# Editing a minibinder against bacterial 3-hydroxybutyrate dehydrogenase

Target, bacterial 3-hydroxybutyrate dehydrogenase: MIRTHKIAISRKLTDLGAASVHYFDAEMRDGDAIRKMIATAENTMGPMDVLVNNAGIQHVAPIEKFPISNWEEVISVNLTAHFHTIASVIEGMRSRGFGRIINISSVHGLVASANRSAYVSAKHGEVGLTKTVALECAIDGITVNAICPG

Starting minibinder: QSSVFLSEEEAAKVLALLSSSGGGDDETIEAILKFLDLARREKKNPKIMVMGSEDEKKASLIAPEIN

Folding the sequences together gives this model.
Amino acid sequence: MIRTHKIAISRKLTDLGAASVHYFDAEMRDGDAIRKMIATAENTMGPMDVLVNNAGIQHVAPIEKFPISNWEEVISVNLTAHFHTIASVIEGMRSRGFGRIINISSVHGLVASANRSAYVSAKHGEVGLTKTVALECAIDGITVNAICPG
Amino acid sequence: QSSVFLSEEEAAKVLALLSSSGGGDDETIEAILKFLDLARREKKNPKIMVMGSEDEKKASLIAPEIN
Repeated sequence: MIRTHKIAISRKLTDLGAASVHYFDAEMRDGDAIRKMIATAENTMGPMDVLVNNAGIQHVAPIEKFPISNWEEVISVNLTAHFHTIASVIEGMRSRGFGRIINISSVHGLVASANRSAYVSAKHGEVGLTKTVALECAIDGITVNAICPG
Repeated sequence: QSSVFLSEEEAAKVLALLSSSGGGDDETIEAILKFLDLARREKKNPKIMVMGSEDEKKASLIAPEIN
């Protein structure tokens, strides 16, 4: 069941050896807030070596009935927010010659299903973003990868 | 053993972020954890940032310090 799997995963996270955990909040649709959140985190802990982009929301509707606000929210949360996090960390990673960026996409970053236009678009965009940033940083000791679970 | 345990509350918050809709299944979380483990082997005490969503409108960032 979901609770049993969460307990097993929590144990694996603990085994990675976290000494402390810092929490920061930002509005997902506010790029300035996201950038400020990351700046605050780096001022608190030092520059970031590893970024995992794991935000995602879904809305299901046929294309002619897809609410505009839900479309914009799915794109903003699933794609644009990750642009802001990557843009915020990349110069620091480049200057230190080390960075690892993991974007959580979906099988819908590679293929499509009906009635998921915003989600499929955002997940394809995330794979594209991964590829283009990886090319920009190819010689800088930075890797950018997408995980496409399905 | 070099591991340091998270508090129960800290572990729950990290799990909530990892369980956000785009990456919430066990296969995805396992893949993230494997990648974090590989990064630990490449750099001593890496500063790790996990961005997720606890609800539709808020980004939350978890930044564990690993010794």

All structures here are modelled, and each effect on binding is a computed judgment of the modelled interface, with nothing measured.

## Step 1: K57E/K58L

K57E/K58L is predicted to be harmful, so the starting design remains the template, the best design so far. Binder K57 makes a backbone hydrogen bond with target M28 but sits near the like-charged R29, while binder K58 only grazes target A26 and M28. Glutamate ought to suit a neighbouring arginine, yet the variant has no reliable placement, and the old contacts do not explain why.

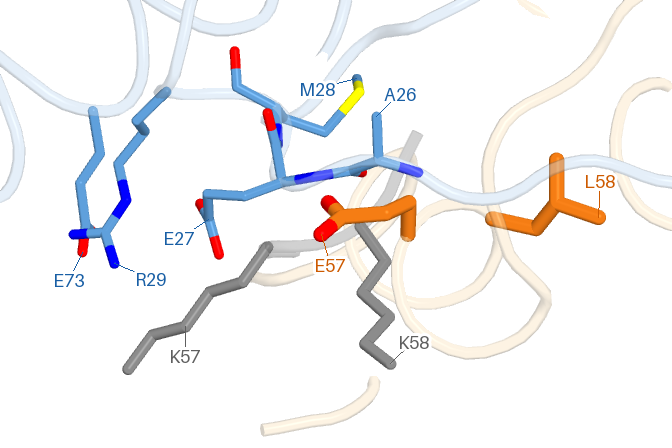
K57E/K58L laid onto the earlier pose near target A26, M28 and R29, with old side chains gray, new ones orange and target residues blue. In every panel, a dashed line is a polar contact in that particular model; the description keeps to bonds found in a majority of the models.

## Step 2: E10P/R40W

The pair E10P/R40W is predicted to be harmful. Binder E10, in the first helix, hardly reaches target Y23; R40, in the second, lies against target L16 and hydrogen bonds to its backbone. The variant cannot be positioned with confidence. Proline may disturb the helix, or tryptophan may fail to reproduce arginine's reach to the backbone.

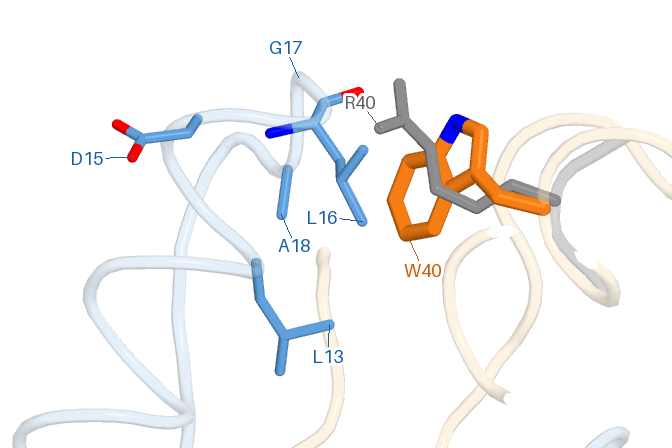
R40W near target D15, L16 and G17.

## Step 3: V14W/K47V

With V14W/K47V, the predicted effect is harmful. Binder V14 rests on target L13. Binder K47, on the first strand, lies along target P47 and M48 and makes backbone bonds with D49 and V50. No dependable binding mode emerges. Tryptophan may be too large for the helix contact, and valine may be too short to cover the surface that lysine does.

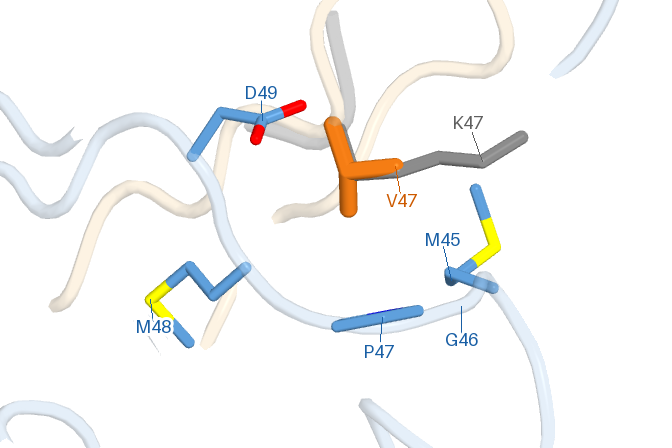
K47V beside target P47, M48 and D49.

## Step 4: A39L/A63L

A39L/A63L is predicted to be harmful. Binder A39 just brushes target V50, while A63, on the second strand, pairs with the backbone of target H22 and touches M45. With both leucines in place, the binder's position becomes uncertain. Crowding is plausible, but it could arise at either site.

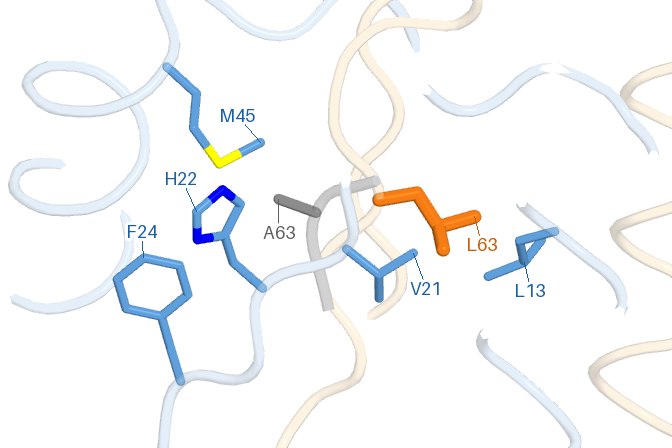
A63L near target H22, F24 and M45.

## Step 5: F35D/G52A

Combining F35D/G52A is predicted to be harmful. Binder F35 extends from the second helix onto target I102, and G52, on the first strand, lightly touches target M28, N54 and A55. The variant finds no convincing pose. Aspartate puts a charge against a hydrophobic side chain, a likely penalty, although losing glycine's flexibility could also matter.

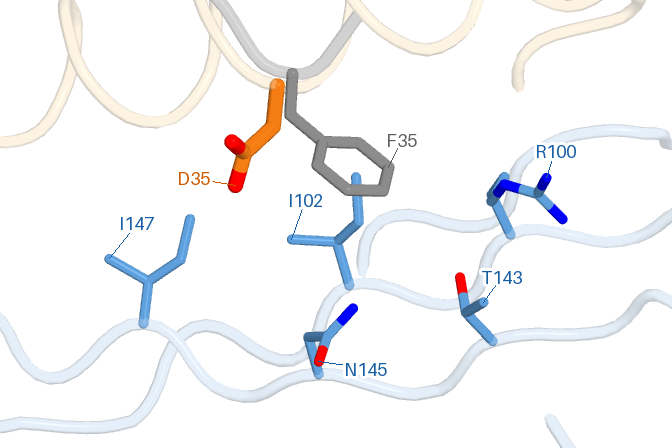
F35D near target R100, I102 and I147.

## Step 6: F35D/L36M

The prediction for F35D/L36M is harmful. Besides removing the ring from target I102, it swaps the binder leucine that contacts target L16 for a more flexible methionine, and the placement is again unreliable. Aspartate at binder position 35 has now fared poorly with different partners, which makes it the natural suspect, though it is never tested alone.

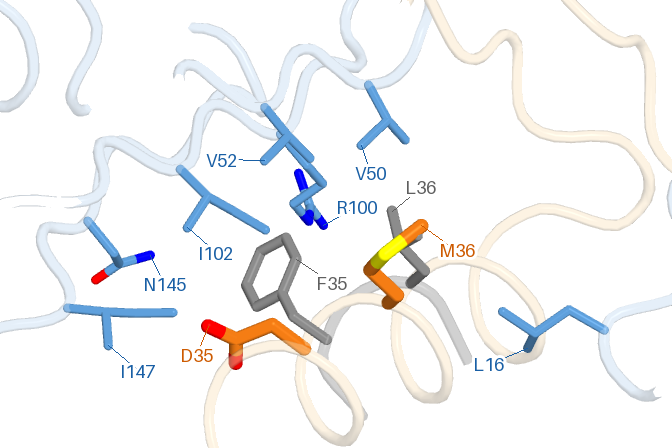
F35D/L36M laid onto the earlier pose near target L16, R100 and I102.

## Step 7: E42R/K58Q

E42R/K58Q is predicted to be harmful. Binder E42, late in the second helix, leans on target F98 and forms a salt bridge with R100, whereas binder K58 contributes little direct contact. The model cannot settle the variant on the target. Turning that salt bridge into a meeting of arginines is the likeliest cause, though the glutamine may share the blame.

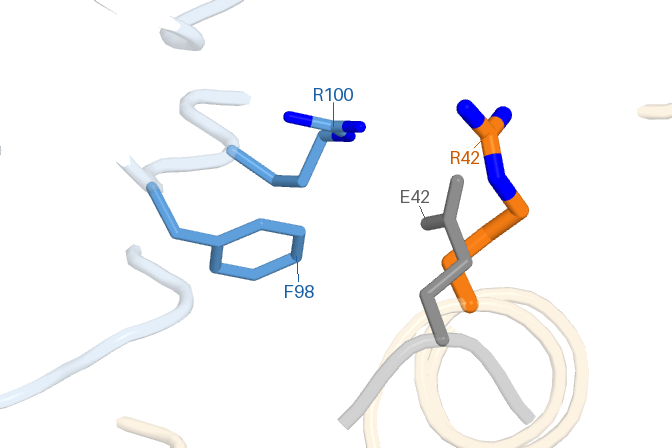
E42R beside target F98 and R100.

## Step 8: G23N/V50I

G23N/V50I is predicted to be helpful, and it becomes the template. In the loop between the binder's helices, G23 only skims target N54 and I104; asparagine hydrogen bonds to the N54 backbone and rests against I104. On the first strand, I50 keeps valine's contact with target V52 using a slightly larger side chain.

Elsewhere, binder M51 gains a backbone bond with target A55, binder E54 bonds to target Y23, and binder K58 meets target D25. Better anchoring of the loop and a fuller strand contact may both contribute.

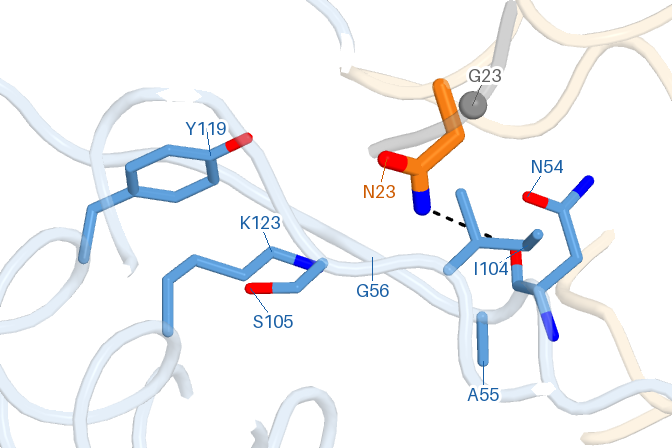
G23N near target N54, A55 and I104.

## Step 9: S21E/N23F

S21E/N23F is predicted to be harmful. Binder S21 has only glancing contact with target G56 and I57, while N23 supplies the hydrogen bond to the backbone of target N54. Phenylalanine cannot make that side-chain bond, and the variant has no trustworthy pose. Since glycine works here without the bond, the ring's bulk or the new charge at position 21 may be the greater problem.

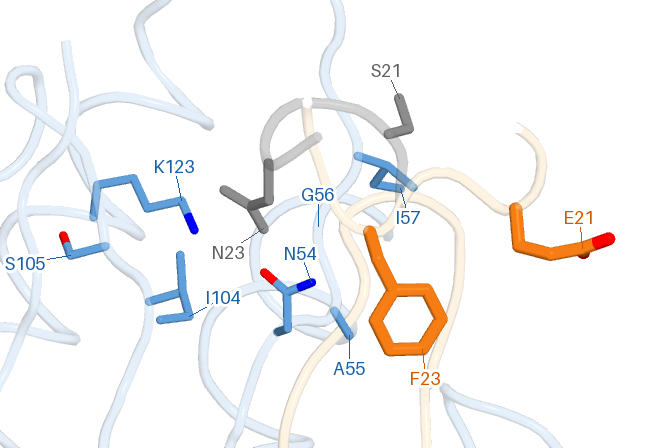
S21E/N23F laid onto the earlier pose near target N54, G56, I57 and I104.

## Step 10: T28A/I62T

For T28A/I62T, the predicted result is harmful. Alanine at binder position 28 keeps threonine's contact with target P149. On the second strand, however, I62 lies against target V21 and Y23, and T62 holds no consistent contact. The binder shifts, gaining some packing on target Y23 and F24 but losing hydrogen bonds to Y23, M28 and N54. A smaller, more polar residue at 62 may support this strand less well.

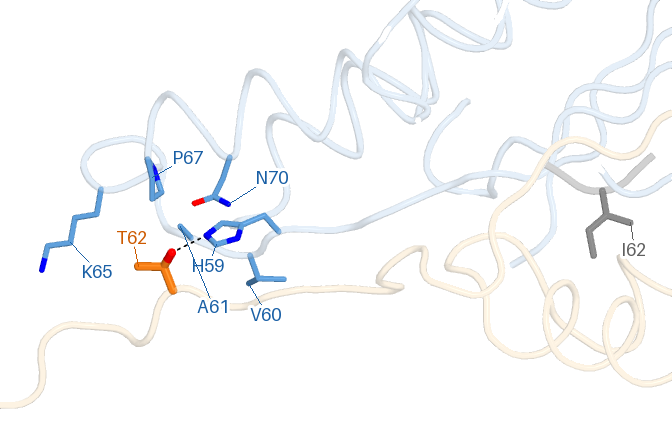
I62T with the old binder laid onto the new pose, showing target H59, V60, A61 and K65.

## Step 11: M51L/A63V

M51L/A63V is predicted to be helpful and is carried forward. Binder L51 preserves the backbone bonds with target V52, N54 and A55 and the contact with T85, while trading methionine's contact with M37 for packing on A55. Binder V63 keeps its pairing with target H22 and extends alanine's contact with M45 to F24 and M48.

The gain comes despite lost contacts with target H5, K6 and Y23. Valine suits a strand and seems to fill this hydrophobic patch well. Leucine may have been the wrong shape in step 4, but neither replacement at 63 is isolated.

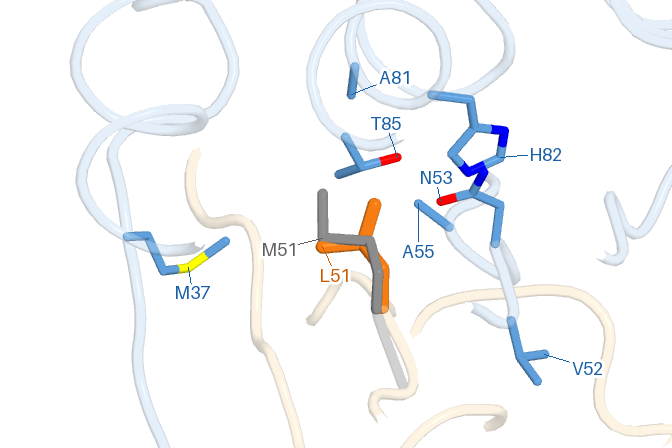
M51L among target M37, V52, A55 and T85.

## Step 12: K47R/K58E

K47R/K58E is predicted to be very harmful. In the template, binder K47 hydrogen bonds to the backbone of target M45 and lies on M48, while binder K58 rests on target D25. The variant cannot be placed reliably. Glutamate beside that aspartate could be repulsive, and arginine may not fit as lysine does. The leucine and glutamine tried earlier at 58 also remove a positive charge, though always alongside another replacement.

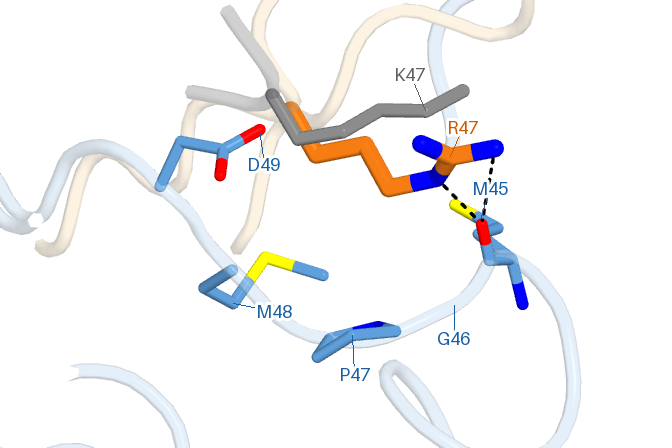
K47R near target M45, P47, M48 and D49.

## Step 13: K43H/L51T

The predicted effect of K43H/L51T is strongly harmful. In the loop before the binder's first strand, H43 still touches target D49 and F98, but a hydrogen bond replaces lysine's salt bridge with D49. Binder T51 bonds to the backbone of target N54 and A55, yet gives up leucine's packing on A55 and T85. The new polar contacts apparently do not repay the lost charge pairing and hydrophobic cover.

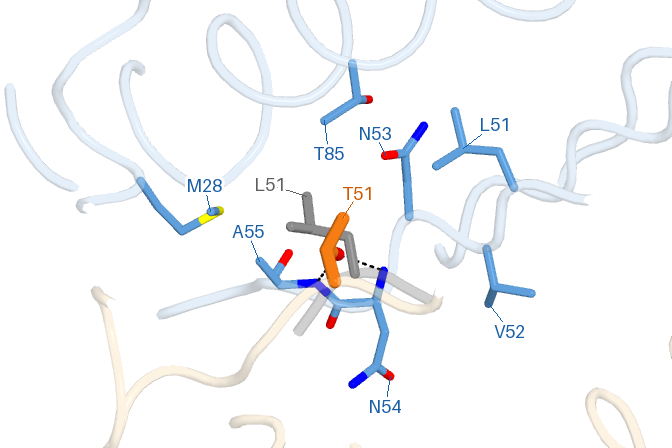
L51T near target N54, A55 and T85.

## Step 14: Q1I/K13L

Q1I/K13L is predicted to be severely harmful. Neither binder Q1, at the terminus, nor K13, in the first helix, has a persistent target contact in this template, yet the variant loses any well-defined placement. The contacts do not account for this. Hydrophobic residues at exposed positions might alter how the binder itself is modelled.

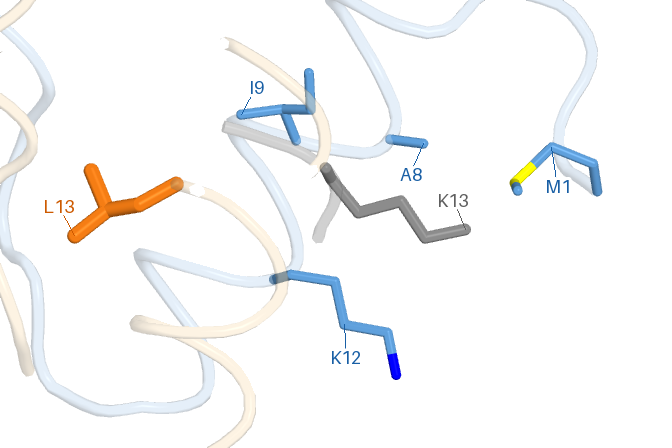
K13L laid onto the earlier pose, with target A8, I9 and K12.

## Step 15: S60R/P64I

S60R/P64I is predicted to be very helpful, giving a new template. Both replacements lie on the binder's second strand. S60 scarcely touches target F24, whereas R60 stretches along Y23 and forms a salt bridge with D25. P64 only grazes target S20 and V21, while I64 sits against A18.

Binder L6, D37 and K47 also gain packing on target A19, L16 and M45, respectively, although binder E65 loses a hydrogen bond to target H22. Arginine complements the acidic site, and isoleucine is a much better strand former than proline, so either or both could explain the gain.

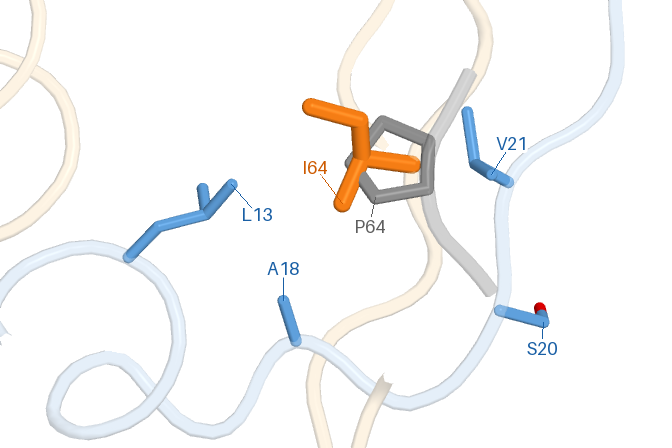
P64I near target A18, S20 and V21.

## Step 16: G24A/I62T

G24A/I62T is predicted to be markedly harmful. Binder G24 has no lasting target contact, and alanine only just reaches target N54. This time T62 retains isoleucine's contact with target Y23, so the small contact changes explain little. Threonine may give poorer hydrophobic cover here and in step 10, or the loop may need its glycine.

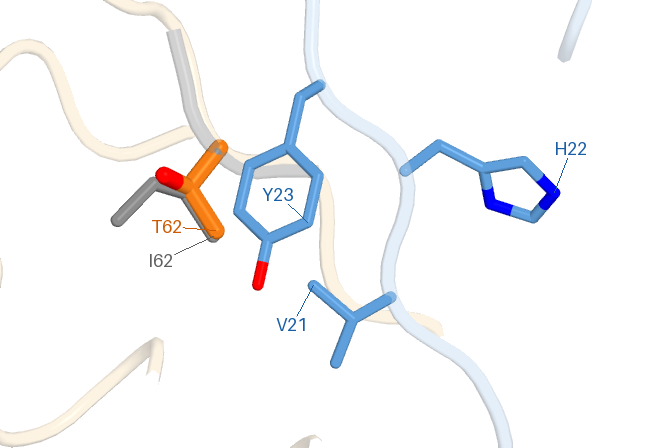
I62T beside target V21, H22 and Y23.

## Step 17: A31E/I48V

A31E/I48V is predicted to be harmless but brings no clear gain, so the template stays. On the binder's second helix, E31 touches target I147 as alanine does, perhaps with its charge pointing toward solvent. On the first strand, V48 preserves isoleucine's contact with target V50. Target L16 gains contact with binder L33 and loses it with I66.

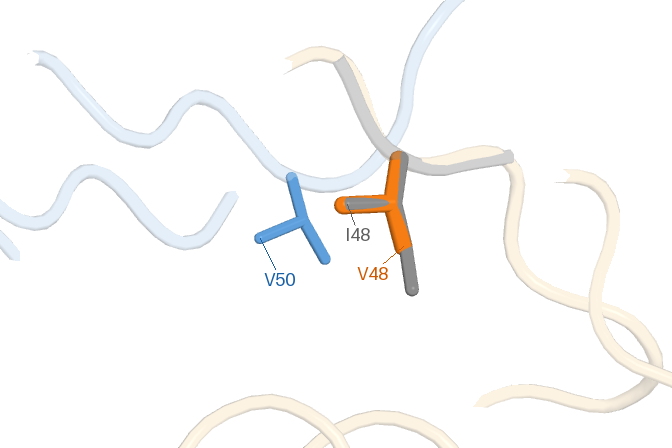
I48V beside target V50.

## The resulting design

The best design is the template from step 15, carrying G23N/V50I/M51L/S60R/A63V/P64I. Its modelled interface is confident and is predicted to be far better than the starting one.

Final minibinder: QSSVFLSEEEAAKVLALLSSSGNGDDETIEAILKFLDLARREKKNPKIMILGSEDEKKARLIVIEIN

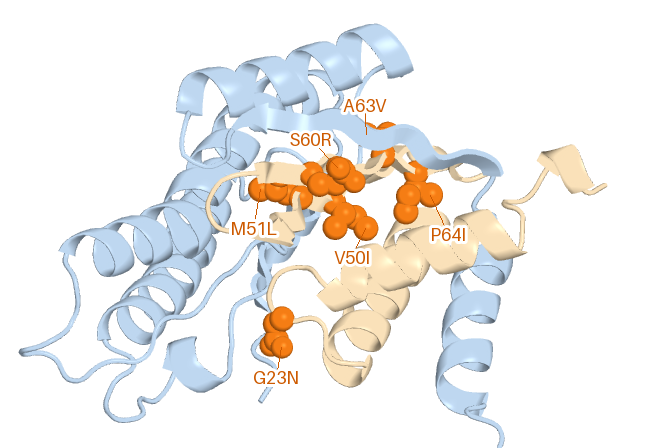
The final complex, with the target pale blue, the binder pale orange and side chains that differ from the start as orange spheres.

## What this target wants from a binder

The predictions favor two binder strands that pair with the target's backbone: positions 47–51 along target D49–A55, and positions 57–67 along target G17–M28. On the first they favor hydrophobic side chains, with isoleucine or valine at 48, methionine at 49, isoleucine at 50 and leucine at 51. On the second they favor L61, I62, V63 and I64, with V63 covering target F24, M45 and M48.

The binder's helices add hydrophobic cover through V14 on target L13, I32 on V52 and I104, F35 on I102, and L36 on L16. The favored charge pairs are binder E42 with target R100, K43 with D49, and R60 with D25. The connecting loop does best with asparagine at 23 and glycine at 24.

The predictions disfavor aspartate at binder position 35, threonine at 51 or 62, a positive charge at 42, a bulky ring at 14 or 23, and replacing the lysines at 43, 47 or 58. Because every replacement comes with a partner, these preferences for individual positions remain inferences.